# A nanobody against the mannitol repressor

The target is the mannitol repressor protein from Erwiniaceae, or possibly one domain of it. The site spans several helices, neighboring strands and loops, and the end of the chain.

Target sequence: MDREIFQQLFGSTSVANAIISSSESVDDIGVVLRMHLVTESFLEAFICSALGSAEVFSTDSDDRVVLKLNYHSKLGLAYKLGLPLPAYRAFEKLNGMRNKLAHRIEHDFITDSTLDSLTSQIRNIDVGITHPLEEEQAEFFHPNGDSRGVFSLTSEETPKRVKLMILVSALIRRSTQVTVGFS

Starting nanobody: AVQLQASGGGFVQPGGSLRLSCAASGFTISLFSMGWFRQAPGKEREFVSYINWNGSIKYYEDSVKGRFTISRDNSKNTVYLQMNSLRAEDTATYYCAARFFSFPSSVRFKPEYWGQGTQVTVSS

Predicted complex (target, then binder):
């Protein structure tokens, strides 16, 4: 795994902006769409890192050949390149959530069943760390920098969209630690 | 290996200023949330300041708000803490800390990496 390629691609301004926008979202649909985009960016950076080429998904105007893979295909490739099975299953659930938005008029797009499934898969990503997934939290901020509150993954008061953001954050951290590694 | 080197501490009179630096090596800070903690003798380590990985969110413990400013320069792989209007109660060892990719970080900022610390002494 090429750590420099991974950090170059996943640390990009466009990825950073998507993450910030997710933190500011107040609706479930917006959070699901943005988390899907963030996780797709992770998959691309992972594949490029594994292949040693930052240009795999490049769309430069000078390129005569553009590789077009959908999320599912990128996920399958990432698995074949060493993404752990529990991580694969968690990304697959996120892709499923995104795809259901196109076919539903229902208002409950983030369910306890889906959050429980994600939690189970992410817990199974073996990082050897003593910090349990259940202790994960998120804090949000007003534009002036003051805290809007601290939200725990296990609290009944935490909105489901916030639980999803906590889980996606943990998914990305754990997947990076067991593959690319920063330790 | 991942390393965080804090520097810029020293002795200063009340009302004075210091600028702490935290230089990272073995990784780039671009995807890392960064923060400062401090520990006075006989006290537990306490949170001072946090900056997210693109610098758009900065957070300060109440007692330093308006006096301390956190900043980052990703091109130099360095985080700074500008400390103005220093008081005797700011005397502590200051530690730089980092956590990879966090939505969003907070007072619950749980760093994965710690620097060795730099001593700040404010005395009349």
């Amino acid at each position: 795994m090429d750590r420099e390629i991974f950090q170059q691609l996943f640390g990009s301004t466009s990825v950073a902006n998507a993450i910030i926008s997710s933190s500011e979202s107040v609706d479930d649909i917006g959070v699901v769409l943005r988390m899907h985009l963030v996780t797709e960016s992770f998959l691309e950076a992972f594949i490029c890192s594994a292949l040693g080429s930052a240009e795999v998904f490049s769309t430069d105007s000078d390129d005569r050949v553009v590789l077009k893979l959908n999320y599912h295909s990128k996920l399958g490739l990432a698995y074949k390149l060493g993404l752990p099975l529990p991580a694969y299953r968690a990304f697959e659930k996120l892709n499923g959530m995104r795809n259901k938005l196109a076919h539903r008029i229902e208002h409950d797009f983030i369910t306890d069943s889906t959050l429980d499934s994600l939690t189970s898969q992410i817990r199974n990503i073996d990082v050897g760390i003593t910090h349990p997934l259940e202790e994960e939290q998120a804090e949000f901020f007003h534009p002036n920098g003051d805290s809007r509150g601290v939200f725990s993954l296990t609290s009944e008061e935490t909105p489901k969209r916030v639980k999803l953001m906590i889980l996606v954050s943990a998914l990305i951290r754990r997947s990076t630690q067991v593959t690319v590694g920063f330790s | 290996a991942v390393q965080l080197q804090a520097s810029g501490g020293g002795f200063v009179q009340p009302g004075g200023s210091l600028r702490l630096s935290c230089a990272a090596s073995g990784f780039t800070i671009s995807l890392f949330s960064m923060g400062w903690f401090r520990q006075a003798p006989g006290k537990e380590r306490e949170f001072v300041s946090y900056i997210n990985w693109n610098g758009s969110i900065k957070y300060y413990e109440d007692s330093v708000k308006g006096r301390f400013t956190i900043s980052r320069d990703n091109s130099k792989n360095t985080v700074y803490l500008q400390m103005n209007s220093l008081r005797a109660e700011d005397t502590a060892t200051y530690y730089c800390a980092a956590r990879f990719f966090s939505f969003p970080s907070s007072v619950r900022f749980k760093p994965e990496y710690w620097g060795q610390g730099t001593q700040v002494t404010v005395s009349s």

Residues are numbered sequentially along each chain, without an antibody numbering scheme, and every change is in the binder. All structures and shifts in binding here are a computer's predictions, not laboratory observations.

## The edge of CDR2 and the CDR3 loop

Binder Ser56, in CDR2, only grazes target Ile20. Is binding worse or better with S56I?

Neither: predicted binding is about unchanged, and the starting design remains the running best. Ile56 packs against Ile20, but CDR3 loses hydrogen bonds to target Arg173 and Glu139 and contact with Val150, which may cancel the gain.

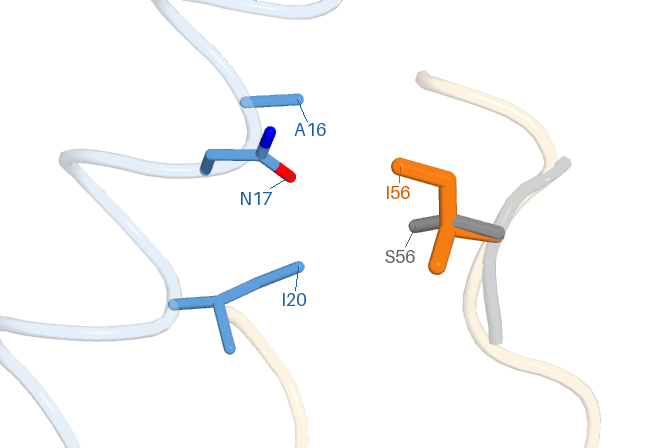
S56I near target Ala16, Asn17 and Ile20, with the old binder laid onto the new pose, the old side chain gray, the new one orange and target residues blue. The close-ups each come from a single predicted structure, whose polar contacts are dashed; some don't hold up in repeat predictions, and the text doesn't count them.

Binder Phe101, in CDR3, lies against target Phe10, Ile19, Ser169, Ile172 and Arg173, and its backbone hydrogen-bonds to Arg173. Is it true that F101I would leave binding unaffected?

No, predicted binding drops. The candidate cannot be placed reliably on the target. Isoleucine is still hydrophobic, but probably cannot fill the space of a broad ring.

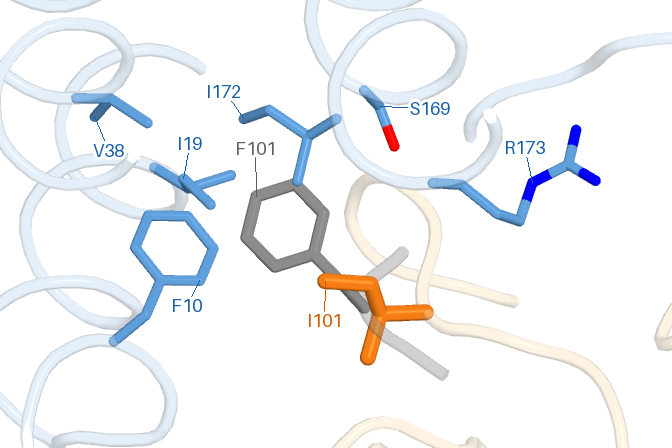
F101I among target Phe10, Ile19, Ser169, Ile172 and Arg173.

Binder Ser30, in CDR1, brushes target Gln7, while Phe103, in CDR3, rests against target Ile19, Met35, Met165 and Ser169. Are S30H and F103H together enhancing, neutral or detrimental?

Detrimental to predicted affinity, and no dependable pose emerges. Polar histidine plausibly suits the methionine-lined patch poorly, though the two effects cannot be separated.

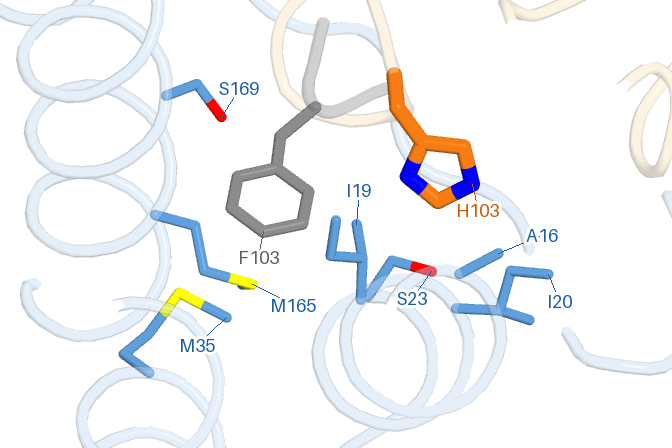
F103H among target Ile19, Met35, Met165 and Ser169.

Binder Phe100, in CDR3, covers target Arg173, Thr176 and Phe182. Is F100E harmful or helpful to the complex?

It is predicted to be harmful, and the binder's placement becomes uncertain. Glutamate could in principle pair with Arg173, but that apparently cannot replace the ring's packing.

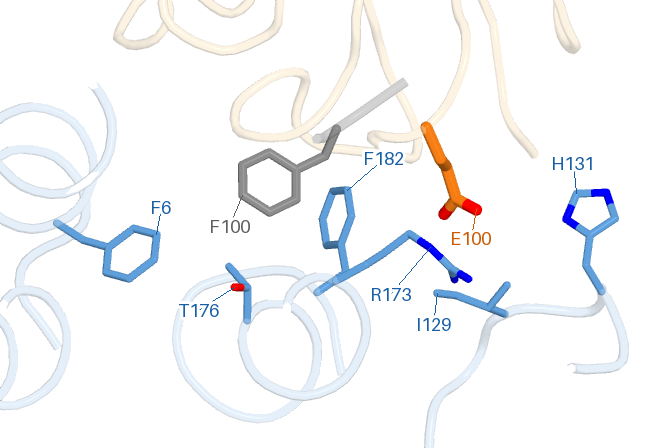
F100E near target Phe6, Arg173, Thr176 and Phe182.

Binder Arg108, in CDR3, leans on target Val150. Does R108H make binding worse or better?

Neither, by the prediction, and the change is not kept. His108 has no lasting target contact. New contacts elsewhere, including a salt bridge from binder Lys110 to target Glu135, may compensate.

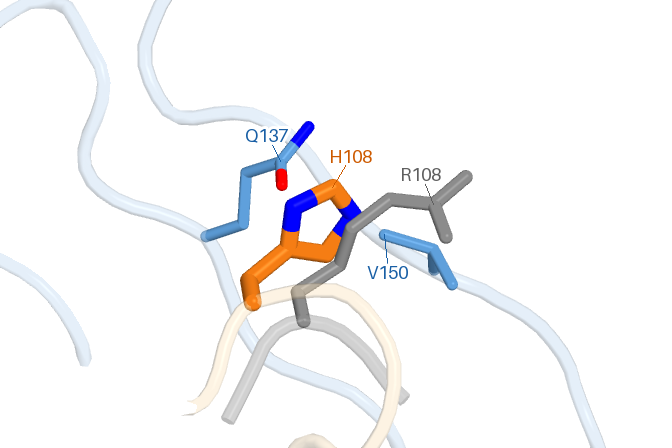
R108H beside target Gln137 and Val150.

Binder Ser102, in CDR3, lightly touches target Ser169 and Arg173. Would S102L leave binding unaffected?

No, binding is expected to fall. There is no trustworthy pose to inspect, but leucine may be too bulky where the loop passes the target helix.

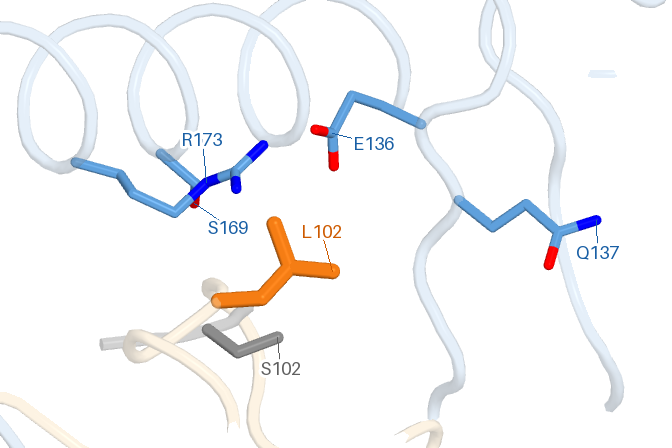
S102L near target Glu136, Gln137, Ser169 and Arg173.

Binder Pro104, in CDR3, sits against target strand residues Glu139 and Phe140. Is P104R enhancing, neutral or detrimental?

Detrimental to computed affinity, with no convincing bound arrangement. Proline may hold the loop in shape, which a long, flexible arginine would not do, even with a glutamate nearby.

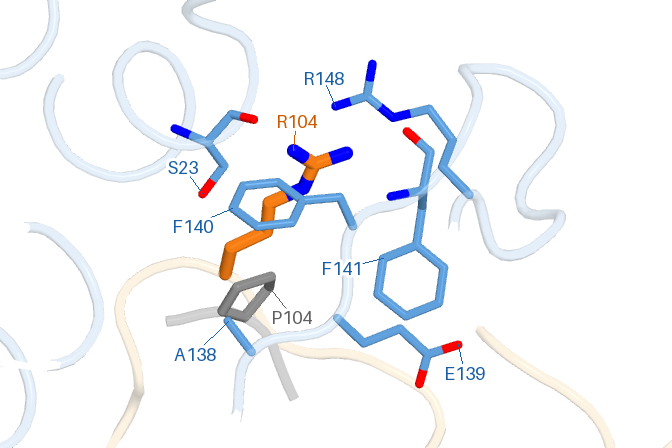
P104R near target Glu139, Phe140 and Arg148, with the candidate laid onto the earlier design's pose.

## CDR2 around target Phe141

Binder Tyr59 rests on target Phe141. Is Y59N harmful or helpful?

Helpful, in the prediction, and this candidate becomes the running best. Asn59 keeps the Phe141 contact and adds a hydrogen bond to the backbone of target Gly145. Its short amide seems well placed to meet that loop.

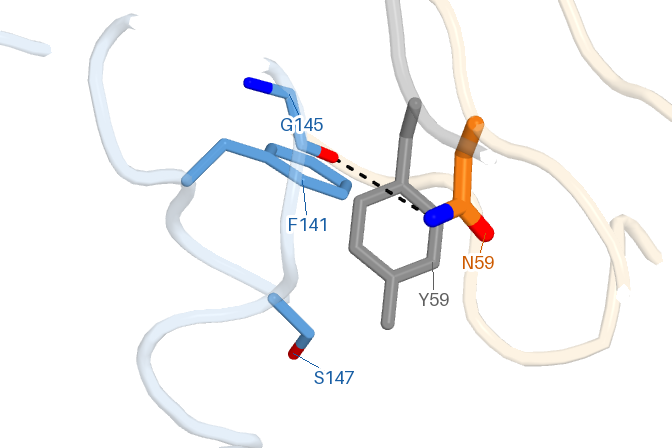
Y59N beside target Phe141, Gly145 and Ser147.

Binder Tyr50 makes no consistent contact with the target. Is binding worse or better with Y50F?

Predicted binding is better, so Y50F joins Y59N in the running best. Phe50 packs against target Phe141, and some CDR3 contacts shift. Removing the hydroxyl probably lets the ring settle there without burying a polar group.

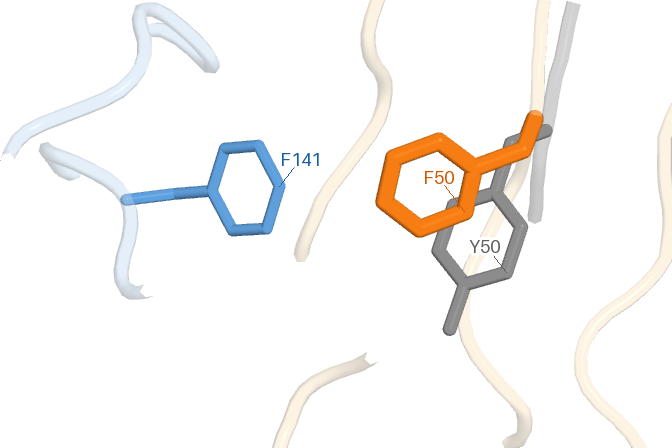
Y50F beside target Phe141.

## Along the target's helices

Binder Leu31, in CDR1, lies over target Phe10 and Gly11. Is it true that L31F would make no difference to binding?

No, modelled binding weakens. Phe31 keeps those contacts and reaches target Val15 and Ala16, but binder Phe101 loses target Val38 and binder Pro104 loses target Phe140. The larger ring may gain local contact at the cost of seating CDR3 less well.

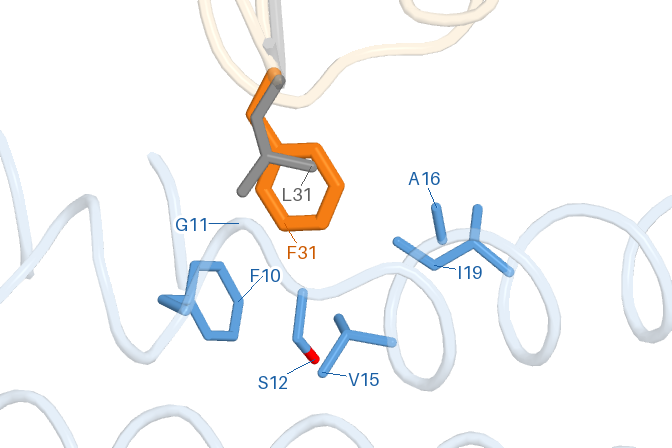
L31F near target Phe10, Gly11, Val15 and Ala16.

Binder Asn54, in CDR2, skims target Ile20, and Glu112, in CDR3, forms a salt bridge with target Arg173. How would you classify N54V with E112D: enhancing, neutral or detrimental?

Strongly enhancing for predicted affinity, and both are carried forward. Val54 packs against Ile20, and Asp112 retains the salt bridge. The backbone hydrogen bond to Arg173 passes from binder Phe101 to Phe100. A nonpolar partner for isoleucine and a shorter acid could each help, but neither is tested alone.

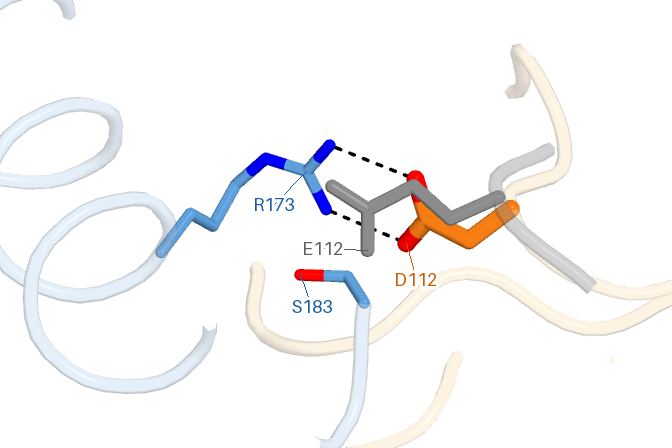
E112D near target Arg173 and Ser183.

Binder Phe103 now nestles among target Met35, Met165, Val168 and Ser169. Does F103Y harm or help the complex?

It harms predicted binding. Tyr103 trades Met35 and Val168 for target Ile19, Ala138 and Phe140, while binder Pro104 leaves target Ile19 and Ile20. The pocket seems to accommodate a hydroxyl poorly, shifting the ring and its neighbor.

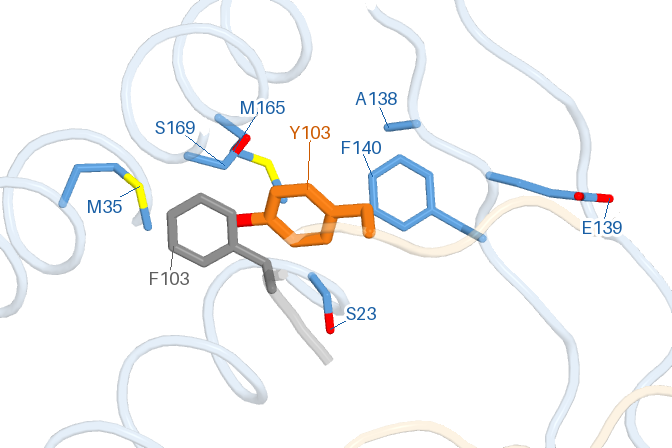
F103Y near target Met35, Ala138, Phe140 and Met165, with the old binder laid onto the new pose.

## The CDR2 strand and the first half of CDR3

Binder Asn59 touches target Phe141 and hydrogen-bonds to the backbone of Gly145. Is binding worse or better with the reversal N59Y?

Far worse, as computed. Tyr59 still meets Phe141 but lacks the hydrogen bond, and CDR3 loses contacts with target Ile19, Ile20 and Ser23. This supports the idea that the bond to Gly145 helps position the binder.

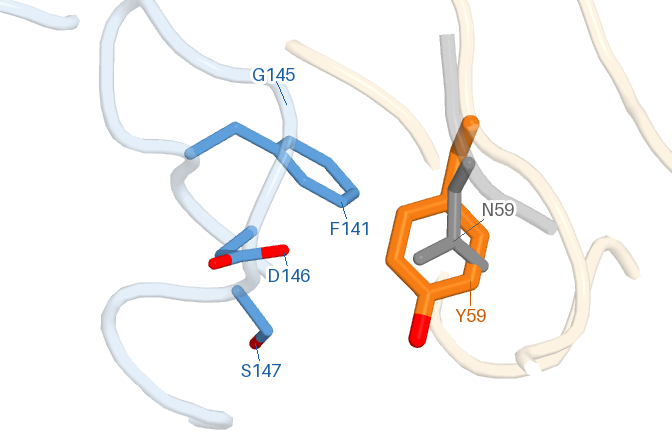
N59Y beside target Phe141, Gly145, Asp146 and Ser147.

In the running best, Phe103 still occupies the pocket of target Met35, Met165, Val168 and Ser169. Would F103E leave binding as it is?

No, predicted binding falls sharply. Glu103 makes only a backbone hydrogen bond to Ser169, and binder Val54 and Pro104 both lose target Ile20. Together with the histidine and tyrosine candidates, this suggests a pocket that prefers a wholly nonpolar side chain.

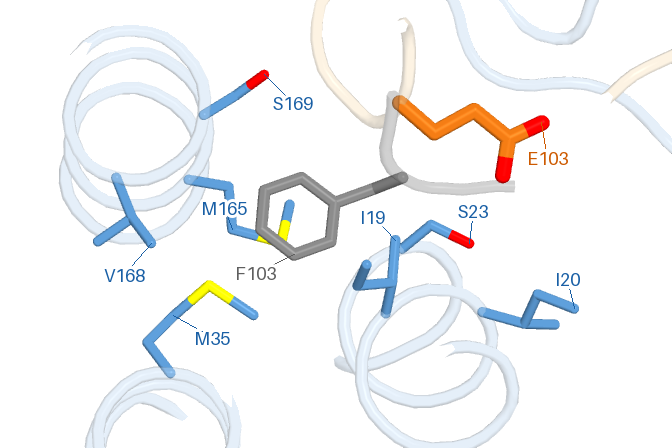
F103E among target Met35, Met165, Val168 and Ser169.

Binder Arg99 forms a salt bridge with target Glu136 and lies against target Arg173 despite their like charges. Is R99D enhancing, neutral or detrimental?

Severely detrimental to modelled affinity. Asp99 holds no stable target contact, and other CDR3 contacts with target Val168, Ser23 and Gln137 lapse. Aspartate is probably too short to pair with Arg173 and may be repelled by Glu136.

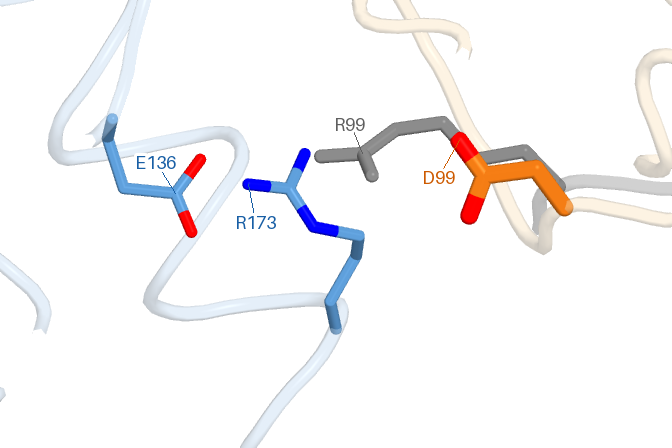
R99D near target Glu136 and Arg173.

Binder Lys58 just reaches target Asn144 and Gly145. Binder Phe100 packs against target Arg173, Thr176 and Phe182, with a backbone hydrogen bond to Arg173. Are K58R and F100H together harmful or helpful?

Very harmful, by the prediction. Arg58 stays as peripheral as the lysine. His100 keeps the hydrogen bond, but neither it nor binder Arg99 packs against Arg173 any longer. The F100E result makes the lost phenylalanine a plausible cause, though K58R cannot be excluded.

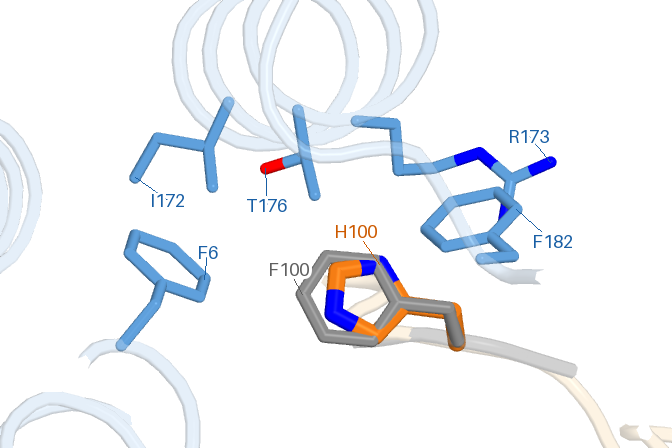
F100H near target Arg173, Thr176 and Phe182.

## The whole interface

The best design overall carries Y50F, N54V, Y59N and E112D. It is predicted to bind far better than the starting nanobody, and its interface is modelled with confidence.

Final sequence: AVQLQASGGGFVQPGGSLRLSCAASGFTISLFSMGWFRQAPGKEREFVSFINWVGSIKNYEDSVKGRFTISRDNSKNTVYLQMNSLRAEDTATYYCAARFFSFPSSVRFKPDYWGQGTQVTVSS

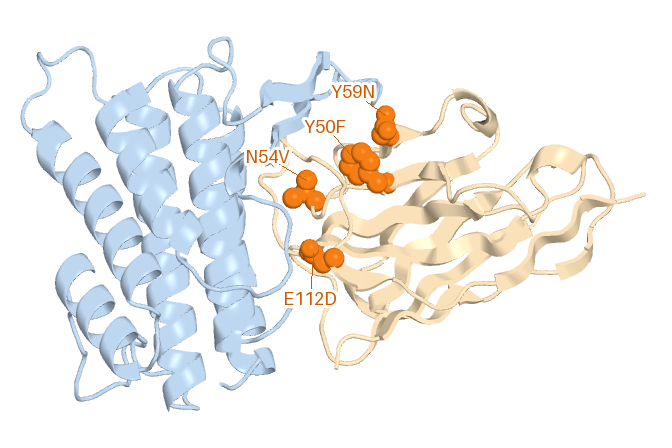
The final complex, with the target pale blue, the binder pale orange and the side chains that differ from the start as orange spheres.

The predictions favor a CDR3 with phenylalanines at binder positions 100, 101 and 103, set against the target's helices. Around them, they favor a small serine at 102, proline at 104 and arginine at 99 to pair with target Glu136.

In CDR2, they favor Phe50 against target Phe141 and Asn59 bonded to the backbone of target Gly145. Binder Val54 on target Ile20 and binder Asp112 beside target Arg173 are favored as a pair. Binder positions 56 and 108 each tolerate the one change tried, without benefit.

The predictions disfavor shrinking the CDR3 rings or making them polar, reversing the charge at 99, and adding bulk at 31, 102 or 104. An extra local contact is no guarantee of better predicted binding, especially when CDR3 loses contacts in exchange.